Biochemist: The target is an LSM domain-containing protein from Chlamydomonas: MDSINAVKKLLYRHLKVTLTDGRTVYGDFLSVDVQGAIVIGNAHEEVLTSSGNVEKRNMGMVLVPKSFQKKVELQGTLEEKLRLAAAVS

The starting antibody Fv, with heavy (HC) and light (LC) chains each numbered sequentially, is: VH: EVQLVESGGGLVQPGGSLRLSCAASGFTFSNYAMNWVRQAPGKGLEWVSYISYDGSSTYYADSVKGRFTISRDNAKNSLYLQMNSLRAEDTAVYYCARMDTGGGLIINNDEDVYWGQGTLVTVSS VL: DIVMTQSPLSLPVTPGEPASISCRSSQSLLLLPGYNLLDWYLQKPGQSPQLLIYLASNRASGVPDRFSGSGSGTDFTLKISRVEAEDVGVYYCMQRLSLPTFGQGTRLEIK

Folding the sequences together gives this model.
Amino acid sequence: MDSINAVKKLLYRHLKVTLTDGRTVYGDFLSVDVQGAIVIGNAHEEVLTSSGNVEKRNMGMVLVPKSFQKKVELQGTLEEKLRLAAAVS
Amino acid sequence: EVQLVESGGGLVQPGGSLRLSCAASGFTFSNYAMNWVRQAPGKGLEWVSYISYDGSSTYYADSVKGRFTISRDNAKNSLYLQMNSLRAEDTAVYYCARMDTGGGLIINNDEDVYWGQGTLVTVSS
Amino acid sequence: DIVMTQSPLSLPVTPGEPASISCRSSQSLLLLPGYNLLDWYLQKPGQSPQLLIYLASNRASGVPDRFSGSGSGTDFTLKISRVEAEDVGVYYCMQRLSLPTFGQGTRLEIK
């Protein structure tokens, strides 16, 4: 069992993960393991078309290893972050 | 090119008030949370206050809570710090900073951290 | 508040020699596995602070390879493999797990 119970409060929040190759994956935060790998549900990638429009590319469920994670953004507020920080301590 | 320029510092007596301004340019100001950070002469850095991109959320260090008010005017690309009931320990250089300290649960802040040059506030009789 | 304690507070270094600065927090800064919310700043004489390292170990853009950060949880280290004259200044660690707090600063000087 993961010892970080406060992570459970982040489950199913909208997640934006920027990959090391520059791609961006959006979806729901489903899990994180002890190695830092993140599982994203209802995942999609946004692709800029030649016409300048943004299209969604559905990916289903995606596992992103920690080594591929350049940036991770969770939907939330500073107040929610402060409460999470208090819970993890 | 991102620029942050503080103004409004000066000499003020204890118990007095002062209003600092920060003019922002080179980025879409209304998209970013903003901070004030201060540094007493010869001392270290102390975070002072935060305001969200739209001004709906504000936070303060305990040392200034109830005395300082952060605000912004997105139409003027300006950040403000109203300082009331000033004390000698408020003497410091005050920096305006674009530094995302986690508004919106952003886990890293490698996105373009910028600081102004600072404005000196001296609280002395 | 999370207390950040740096050591040493004064660090005289001969040019070309390595330097190491320790930062300890009063509680773990690990939010998620691999995400320690600890940053390092350098304030050069007469300048505003500049970001060196974010999330404990990632160099900010434009920061030379001789700077590296390591550590997890409560113990963090900034290393400079070979100190140069331009590295003079005060180094701060800062946590952003909660409302931000800074270490006391480590003044690096060339002797």

Structural biologist: Every structure here is modeled, and every verdict on binding is a prediction drawn from that model, not a measurement.

Biochemist: What does HC G104→A + HC L105→S + LC L31→V + LC R96→Q do?

Structural biologist: Predicted binding is reduced. Neither the starting design nor this variant can be placed reliably on the target, so contacts cannot explain the difference. The start remains the incumbent.

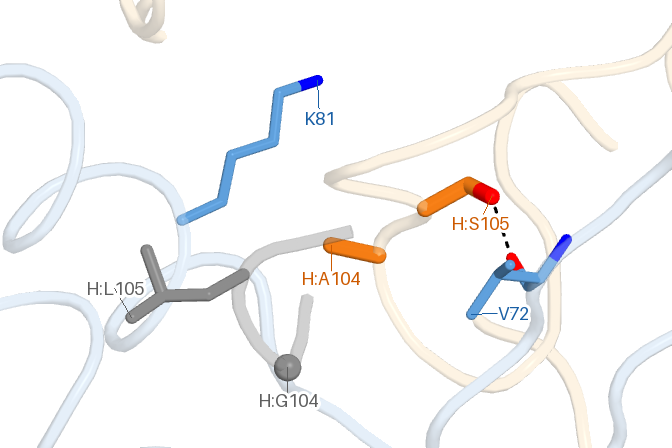
HC L105→S + HC G104→A near target V72 and K81, with the old binder overlaid on the new pose, old side chains gray, new ones orange and target residues blue. In every panel, a dashed line is a polar contact in that particular model; the text counts only contacts that most of the models share.

Biochemist: And HC T101→I + HC G102→Q + HC G103→D + LC G34→A?

Structural biologist: This step is predicted to be helpful and becomes the incumbent. A defined pose emerges: HC D103 hydrogen-bonds to the backbone of target L78, and LC A34 grazes target V34, Q35, G36 and K66. HC I101 and HC Q102 make no consistent contact. Replacing glycines may stiffen the loops, but no single change can take the credit.

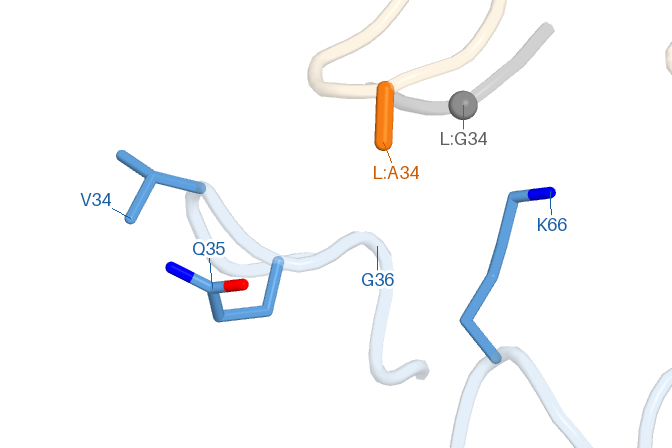
LC G34→A beside target V34, Q35, G36 and K66.

Biochemist: What about LC L31→M alone?

Structural biologist: The variant is predicted to bind far more weakly, so leucine stays. It lightly contacts target S3, A6, K81 and L84, whereas with methionine the whole pose becomes uncertain. Such light contacts hardly explain the loss; perhaps the branched leucine helps shape its loop.

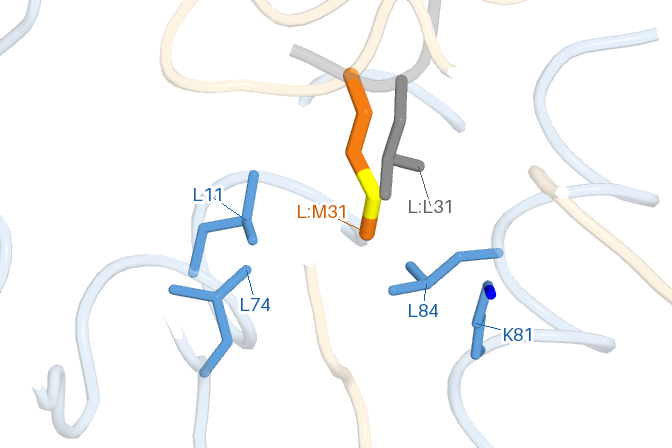
LC L31→M with target L11, L74, K81 and L84.

Biochemist: How does HC L105→I + HC I107→N + LC L37→F + LC L55→D fare?

Structural biologist: Predicted binding is improved, and all four changes carry forward. HC I105 keeps leucine's packing against target L74 and K81 and adds L10 and E80, retaining the backbone hydrogen bond with L74 but not G76. LC F37 rests against target K81, which leucine only skims. HC N107 gives up isoleucine's packing and its backbone bond with target V72, while LC 55 has no consistent contact either way. Elsewhere, HC I106 settles against target V72 and L74, HC E111 gains a salt bridge with target K70, and LC Q27 leaves target S89. The heavy loop may now fit the target's strand better.

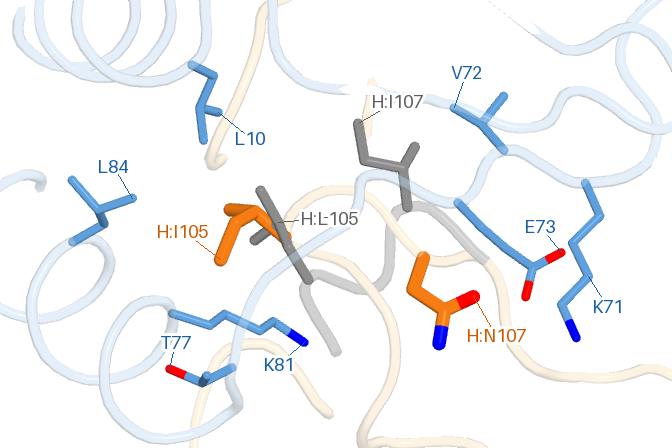
HC L105→I + HC I107→N among target L10, K71, V72, E73 and K81.

Biochemist: What happens with HC G104→L?

Structural biologist: It is predicted to stabilize the complex and joins the incumbent. Glycine only brushes target L74, G76 and K81, while leucine lies against target E73, presumably along the nonpolar part of that side chain. HC E111 also gains packing and a salt bridge with target K71, so some benefit may come from repositioning the loop.

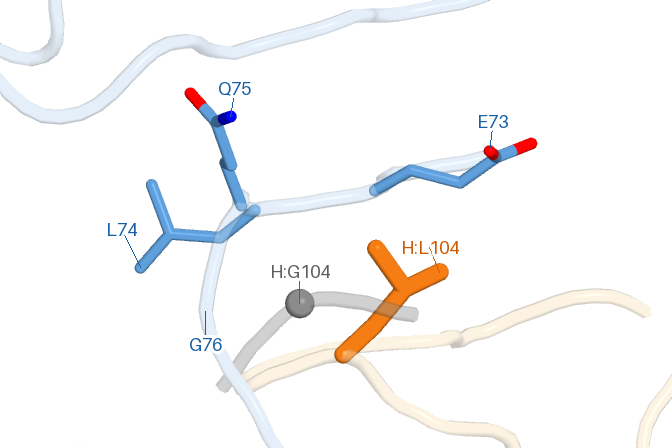
HC G104→L alongside target E73, L74, Q75 and G76.

Biochemist: And HC I105→R + HC N109→P + LC Y35→F + LC N58→V?

Structural biologist: Predicted binding is greatly reduced, and the incumbent stands. HC R105 merely grazes target K71 and V72, losing isoleucine's packing and backbone bond at target L74. HC P109 loses asparagine's contact with target K71. LC F35 still meets target I38 but lacks tyrosine's hydrogen bonds to target G36 and Q69. LC 58 has no steady contact in either design. Charge at a largely nonpolar site and the missing hydroxyl are both plausible costs.

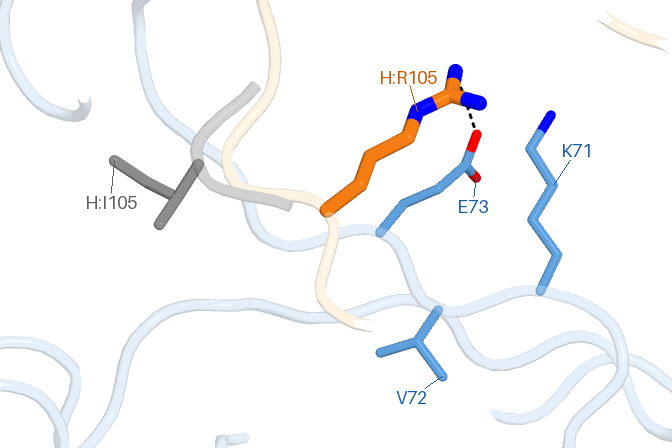
HC I105→R near target K71, V72 and E73, with the old binder overlaid on the new pose.

Biochemist: What does LC R96→Y do?

Structural biologist: It is predicted to be very harmful, so arginine stays. Both residues make a backbone hydrogen bond to target K81, and tyrosine removes a positive charge close to that lysine. Yet the pose shifts: despite new contacts from HC I101 and HC Q102, HC D103 leaves target T77 and L78 and approaches the like-charged E73. Relieving an apparent repulsion can evidently disturb other parts of the model.

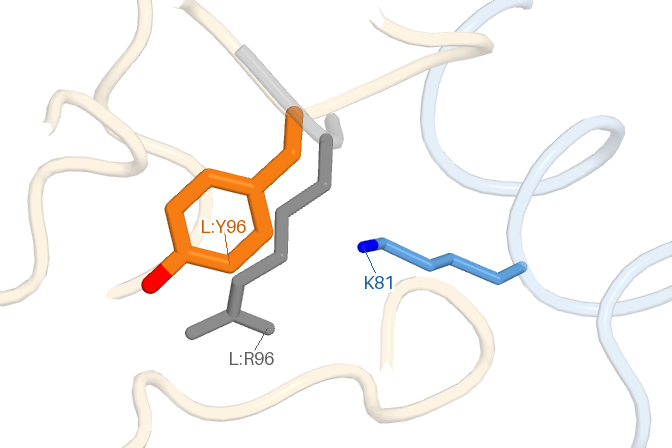
LC R96→Y next to target K81.

Biochemist: How about HC Y50→F + HC N108→S + LC S98→Y + LC L99→G?

Structural biologist: This step is predicted to destabilize the complex severely and is dropped, with no dependable pose. In the incumbent, HC Y50 leans on target L78, HC N108 pairs backbones with target V72, and LC L99 covers target L82, which LC S98 skims. Removing the leucine side chain may strip useful hydrophobic contact, though its effect is not isolated.

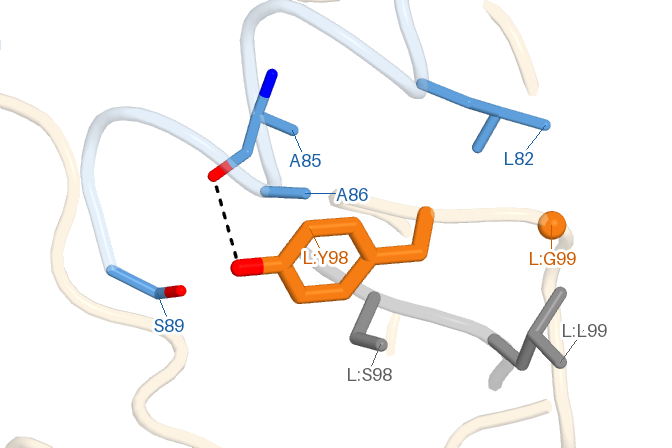
LC S98→Y + LC L99→G with target L82, A85, A86 and S89.

Biochemist: And HC N107→I + LC A34→F + LC F37→L + LC L99→P?

Structural biologist: Predicted binding is sharply reduced, the placement becomes unreliable, and nothing carries forward. Beforehand, LC A34, F37 and L99 sit against target Q35, K81 and L82 respectively, while HC N107 brushes target V72 and E73. Two changes restore residues compatible with an earlier pose, so suspicion falls more on the bulky phenylalanine or the backbone-constraining proline.

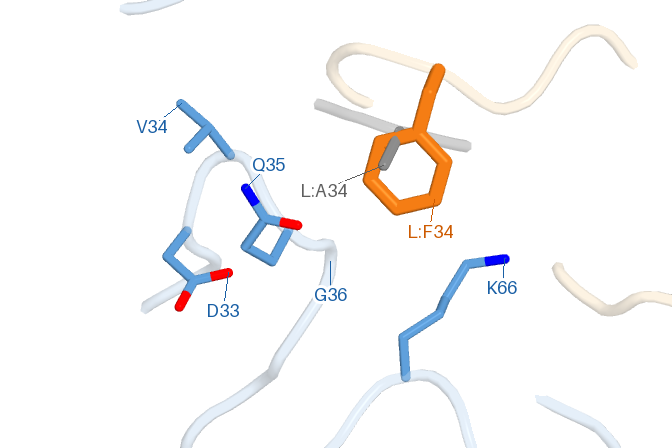
LC A34→F beside target D33, V34, Q35, G36 and K66.

Biochemist: What comes of HC Y59→L + HC D103→N + HC L104→K + LC L32→F?

Structural biologist: The variant is predicted to bind much more weakly and is set aside, lacking a trustworthy pose. The changes reach several patches at once: HC Y59 on target L78 and L82, HC D103 on target T77 and L78, HC L104 on target E73, and LC L32 on target V7 and L10. Any attraction between the new lysine and target E73 is apparently insufficient.

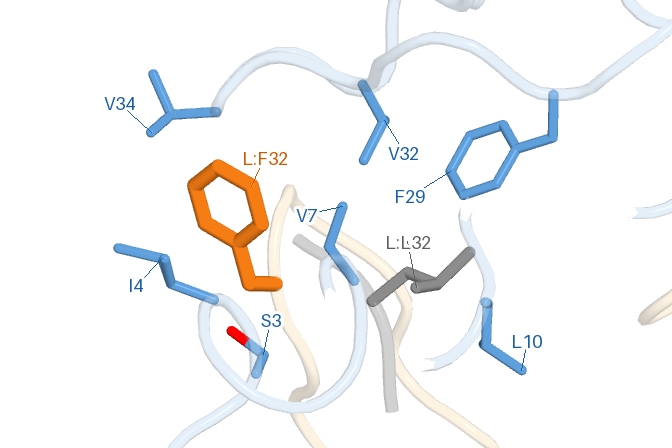
LC L32→F overlaid on the earlier pose, near target S3, V7, L10 and V32.

Biochemist: And HC D103→Y by itself?

Structural biologist: That is predicted to be strongly harmful, so aspartate remains. Tyrosine loses the contact with target T77 and the hydrogen bond to the L78 backbone, only skimming L74, Q75, G76 and K81. The binder shifts, and HC I105 loses its backbone bond with target L74. A small hydrogen-bond acceptor seems to suit this spot better than a large ring.

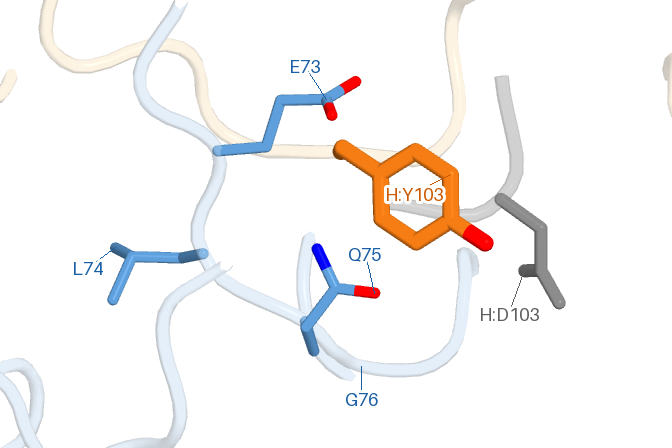
HC D103→Y near target E73, L74, Q75 and G76, with the old binder overlaid on the new pose.

Biochemist: What about HC I106→V + HC N109→Q + LC D55→G + LC S61→R?

Structural biologist: Predicted binding is far lower, with no reliable pose, and the incumbent holds. There, HC I106 lies against target V72 and L74, HC N109 meets target K71, and LC D55 now forms a salt bridge with target K66. LC S61 has no regular partner. Shortening the isoleucine and removing the negative charge could both contribute.

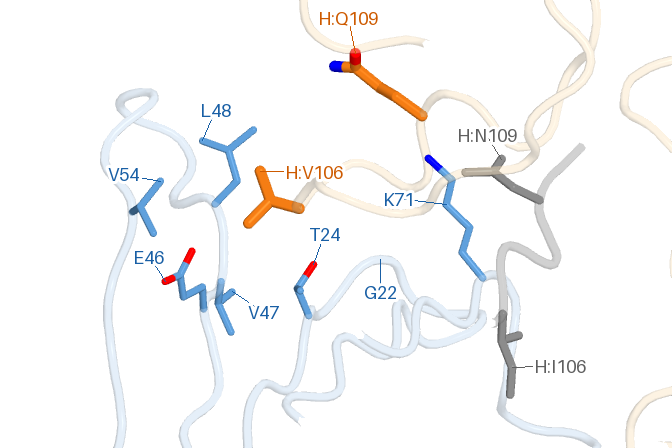
HC I106→V + HC N109→Q overlaid on the earlier pose, with target T24, E46, L48 and K71.

Biochemist: How does HC Y50→F + HC I106→V + HC N109→R + LC L97→N compare?

Structural biologist: It is predicted to destabilize the complex greatly and is discarded. HC F50 preserves the contact with target L78, but HC V106 only grazes target V72 and loses the backbone bond with L74. HC R109 leaves target K71, possibly through charge repulsion, and LC N97 loosens leucine's contact with target A85. Weaker pairing along the strand is a plausible cause.

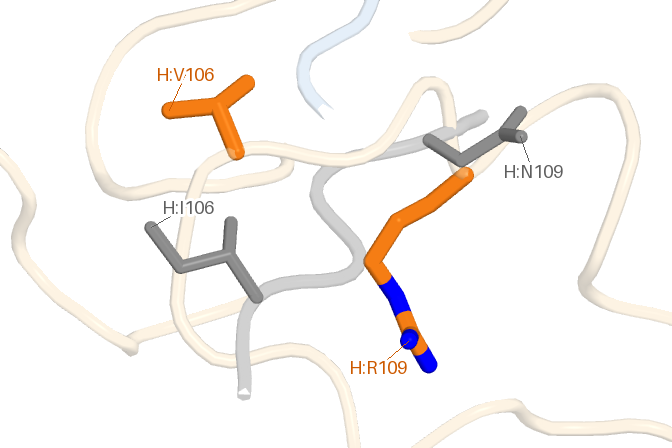
HC I106→V + HC N109→R, with the old binder overlaid on the new pose and no target residue near enough to draw.

Biochemist: And HC Y59→W + HC I106→L + LC Q27→E + LC L97→Q?

Structural biologist: This variant is predicted to bind far more weakly and is not kept; its pose is uncertain. Tryptophan may crowd target L78 and L82, leucine may fit target V72 and L74 differently from isoleucine, and glutamine puts a polar group where LC L97 meets target A85. LC Q27 has only glancing contacts to lose. These effects cannot be separated.

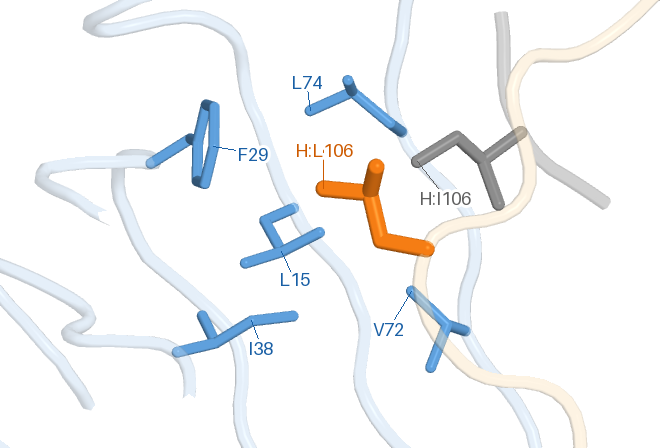
HC I106→L overlaid on the earlier pose, among target L15, F29, I38, V72 and L74.

Biochemist: What does HC N108→L + LC P33→V + LC Y35→W + LC L97→I give?

Structural biologist: Predicted binding is heavily reduced, leaving the incumbent in place. HC L108 loses the backbone bond with target V72. LC W35 reaches target F29, V32, I38 and V72 but forfeits tyrosine's hydrogen bonds. LC V33 keeps target S3 while trading V7 and V32 for V34, and LC I97 still meets target A85. The new hydrophobic contacts apparently cannot offset the lost polar ones.

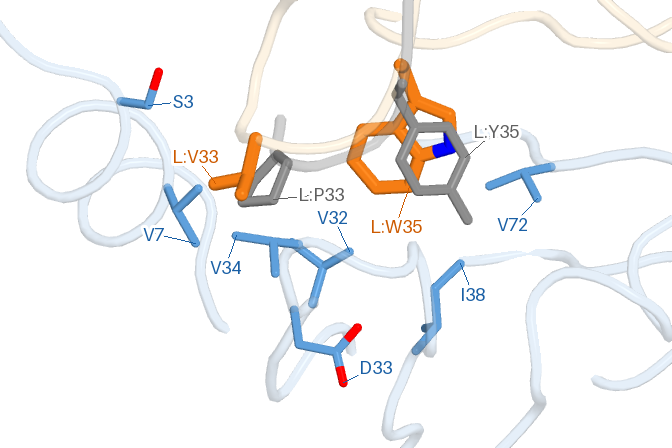
LC Y35→W + LC P33→V with target S3, V7, V32, V34, I38 and V72.

Biochemist: How about HC D103→N + HC I105→S + HC N109→I + LC Y35→W?

Structural biologist: The step is predicted to be very harmful and is dropped, with no clear placement. Serine is probably too small and polar to replace HC I105 against target L10 and L74. The hydrogen bonds of HC D103 and LC Y35, and the contact of HC N109 with target K71, are also at risk.

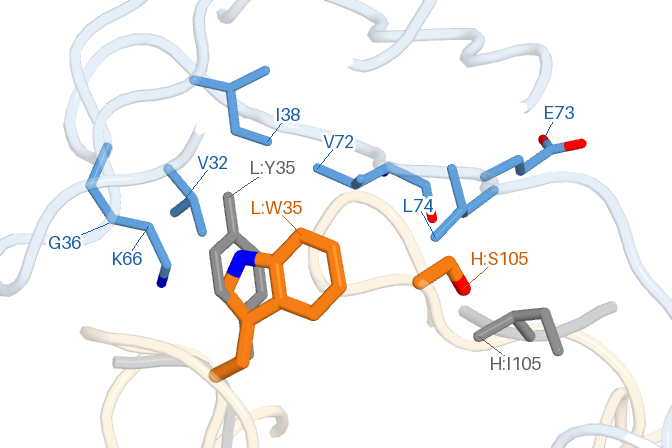
HC I105→S + LC Y35→W overlaid on the earlier pose, near target G36, I38, K66, V72 and L74.

Biochemist: And HC L104→G + HC N109→Y + LC Y35→M + LC S98→E?

Structural biologist: Predicted binding is much reduced, the pose is unresolved, and the incumbent stays. Glycine undoes the favorable leucine against target E73, and methionine cannot reproduce tyrosine's hydrogen bonds to target G36 and Q69. Both probably matter, though the changes beside target K71 and L82 may add to the loss.

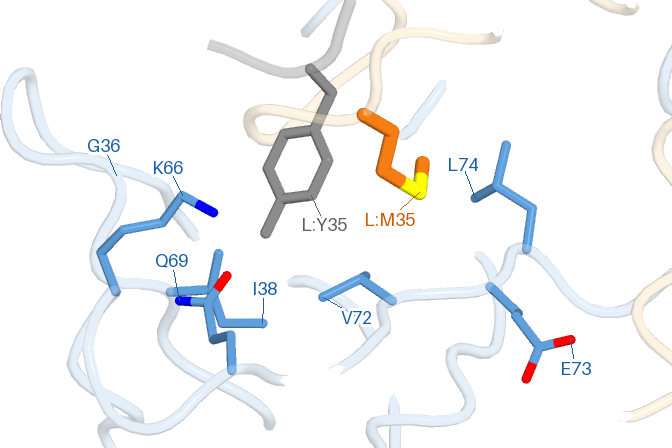
LC Y35→M beside target G36, I38, K66 and Q69.

Biochemist: Which design comes out best overall?

Structural biologist: The incumbent from the fifth step, which has a confidently modeled interface and is predicted to bind far more tightly than the start. It carries HC T101→I + HC G102→Q + HC G103→D + HC G104→L + HC L105→I + HC I107→N + LC G34→A + LC L37→F + LC L55→D.

Its sequence is: VH: EVQLVESGGGLVQPGGSLRLSCAASGFTFSNYAMNWVRQAPGKGLEWVSYISYDGSSTYYADSVKGRFTISRDNAKNSLYLQMNSLRAEDTAVYYCARMDIQDLIINNNDEDVYWGQGTLVTVSS VL: DIVMTQSPLSLPVTPGEPASISCRSSQSLLLLPAYNFLDWYLQKPGQSPQLLIYDASNRASGVPDRFSGSGSGTDFTLKISRVEAEDVGVYYCMQRLSLPTFGQGTRLEIK

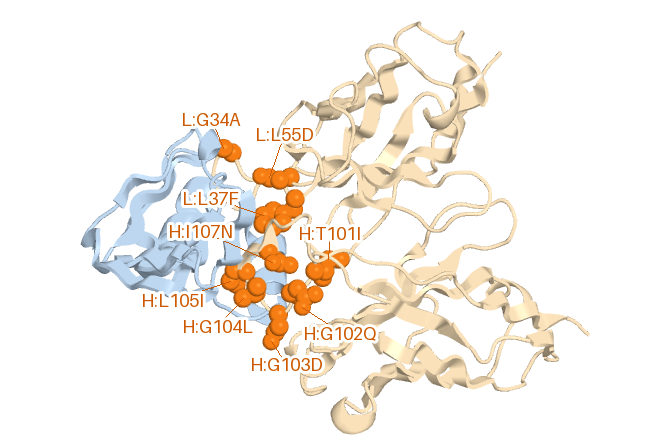
The whole final complex, with the target pale blue, the binder pale orange and side chains that differ from the start as orange spheres.

Biochemist: So what does this target want from a binder?

Structural biologist: The predictions favor a heavy-chain loop that pairs with the target's strand, through backbone bonds from HC I105 and HC I106 to target L74 and from HC N108 to target V72. They favor branched hydrophobic side chains at HC 104 to 106 and a small acceptor, aspartate, at HC 103.

Around that core, LC Y35 supplies a ring and a hydroxyl, while HC Y50, HC Y59, LC L97 and LC L99 cover the target helix at L78, L82 and A85. Acidic HC E111 and LC D55 pair with target K71 and K66 respectively.

Single changes argue directly against methionine at LC 31, where leucine is preferred, and against tyrosine in place of LC R96 or HC D103. The combined steps suggest, less firmly, avoiding polar or charged residues at HC 105, reshaping HC I106, or replacing LC Y35, even when the swap looks conservative.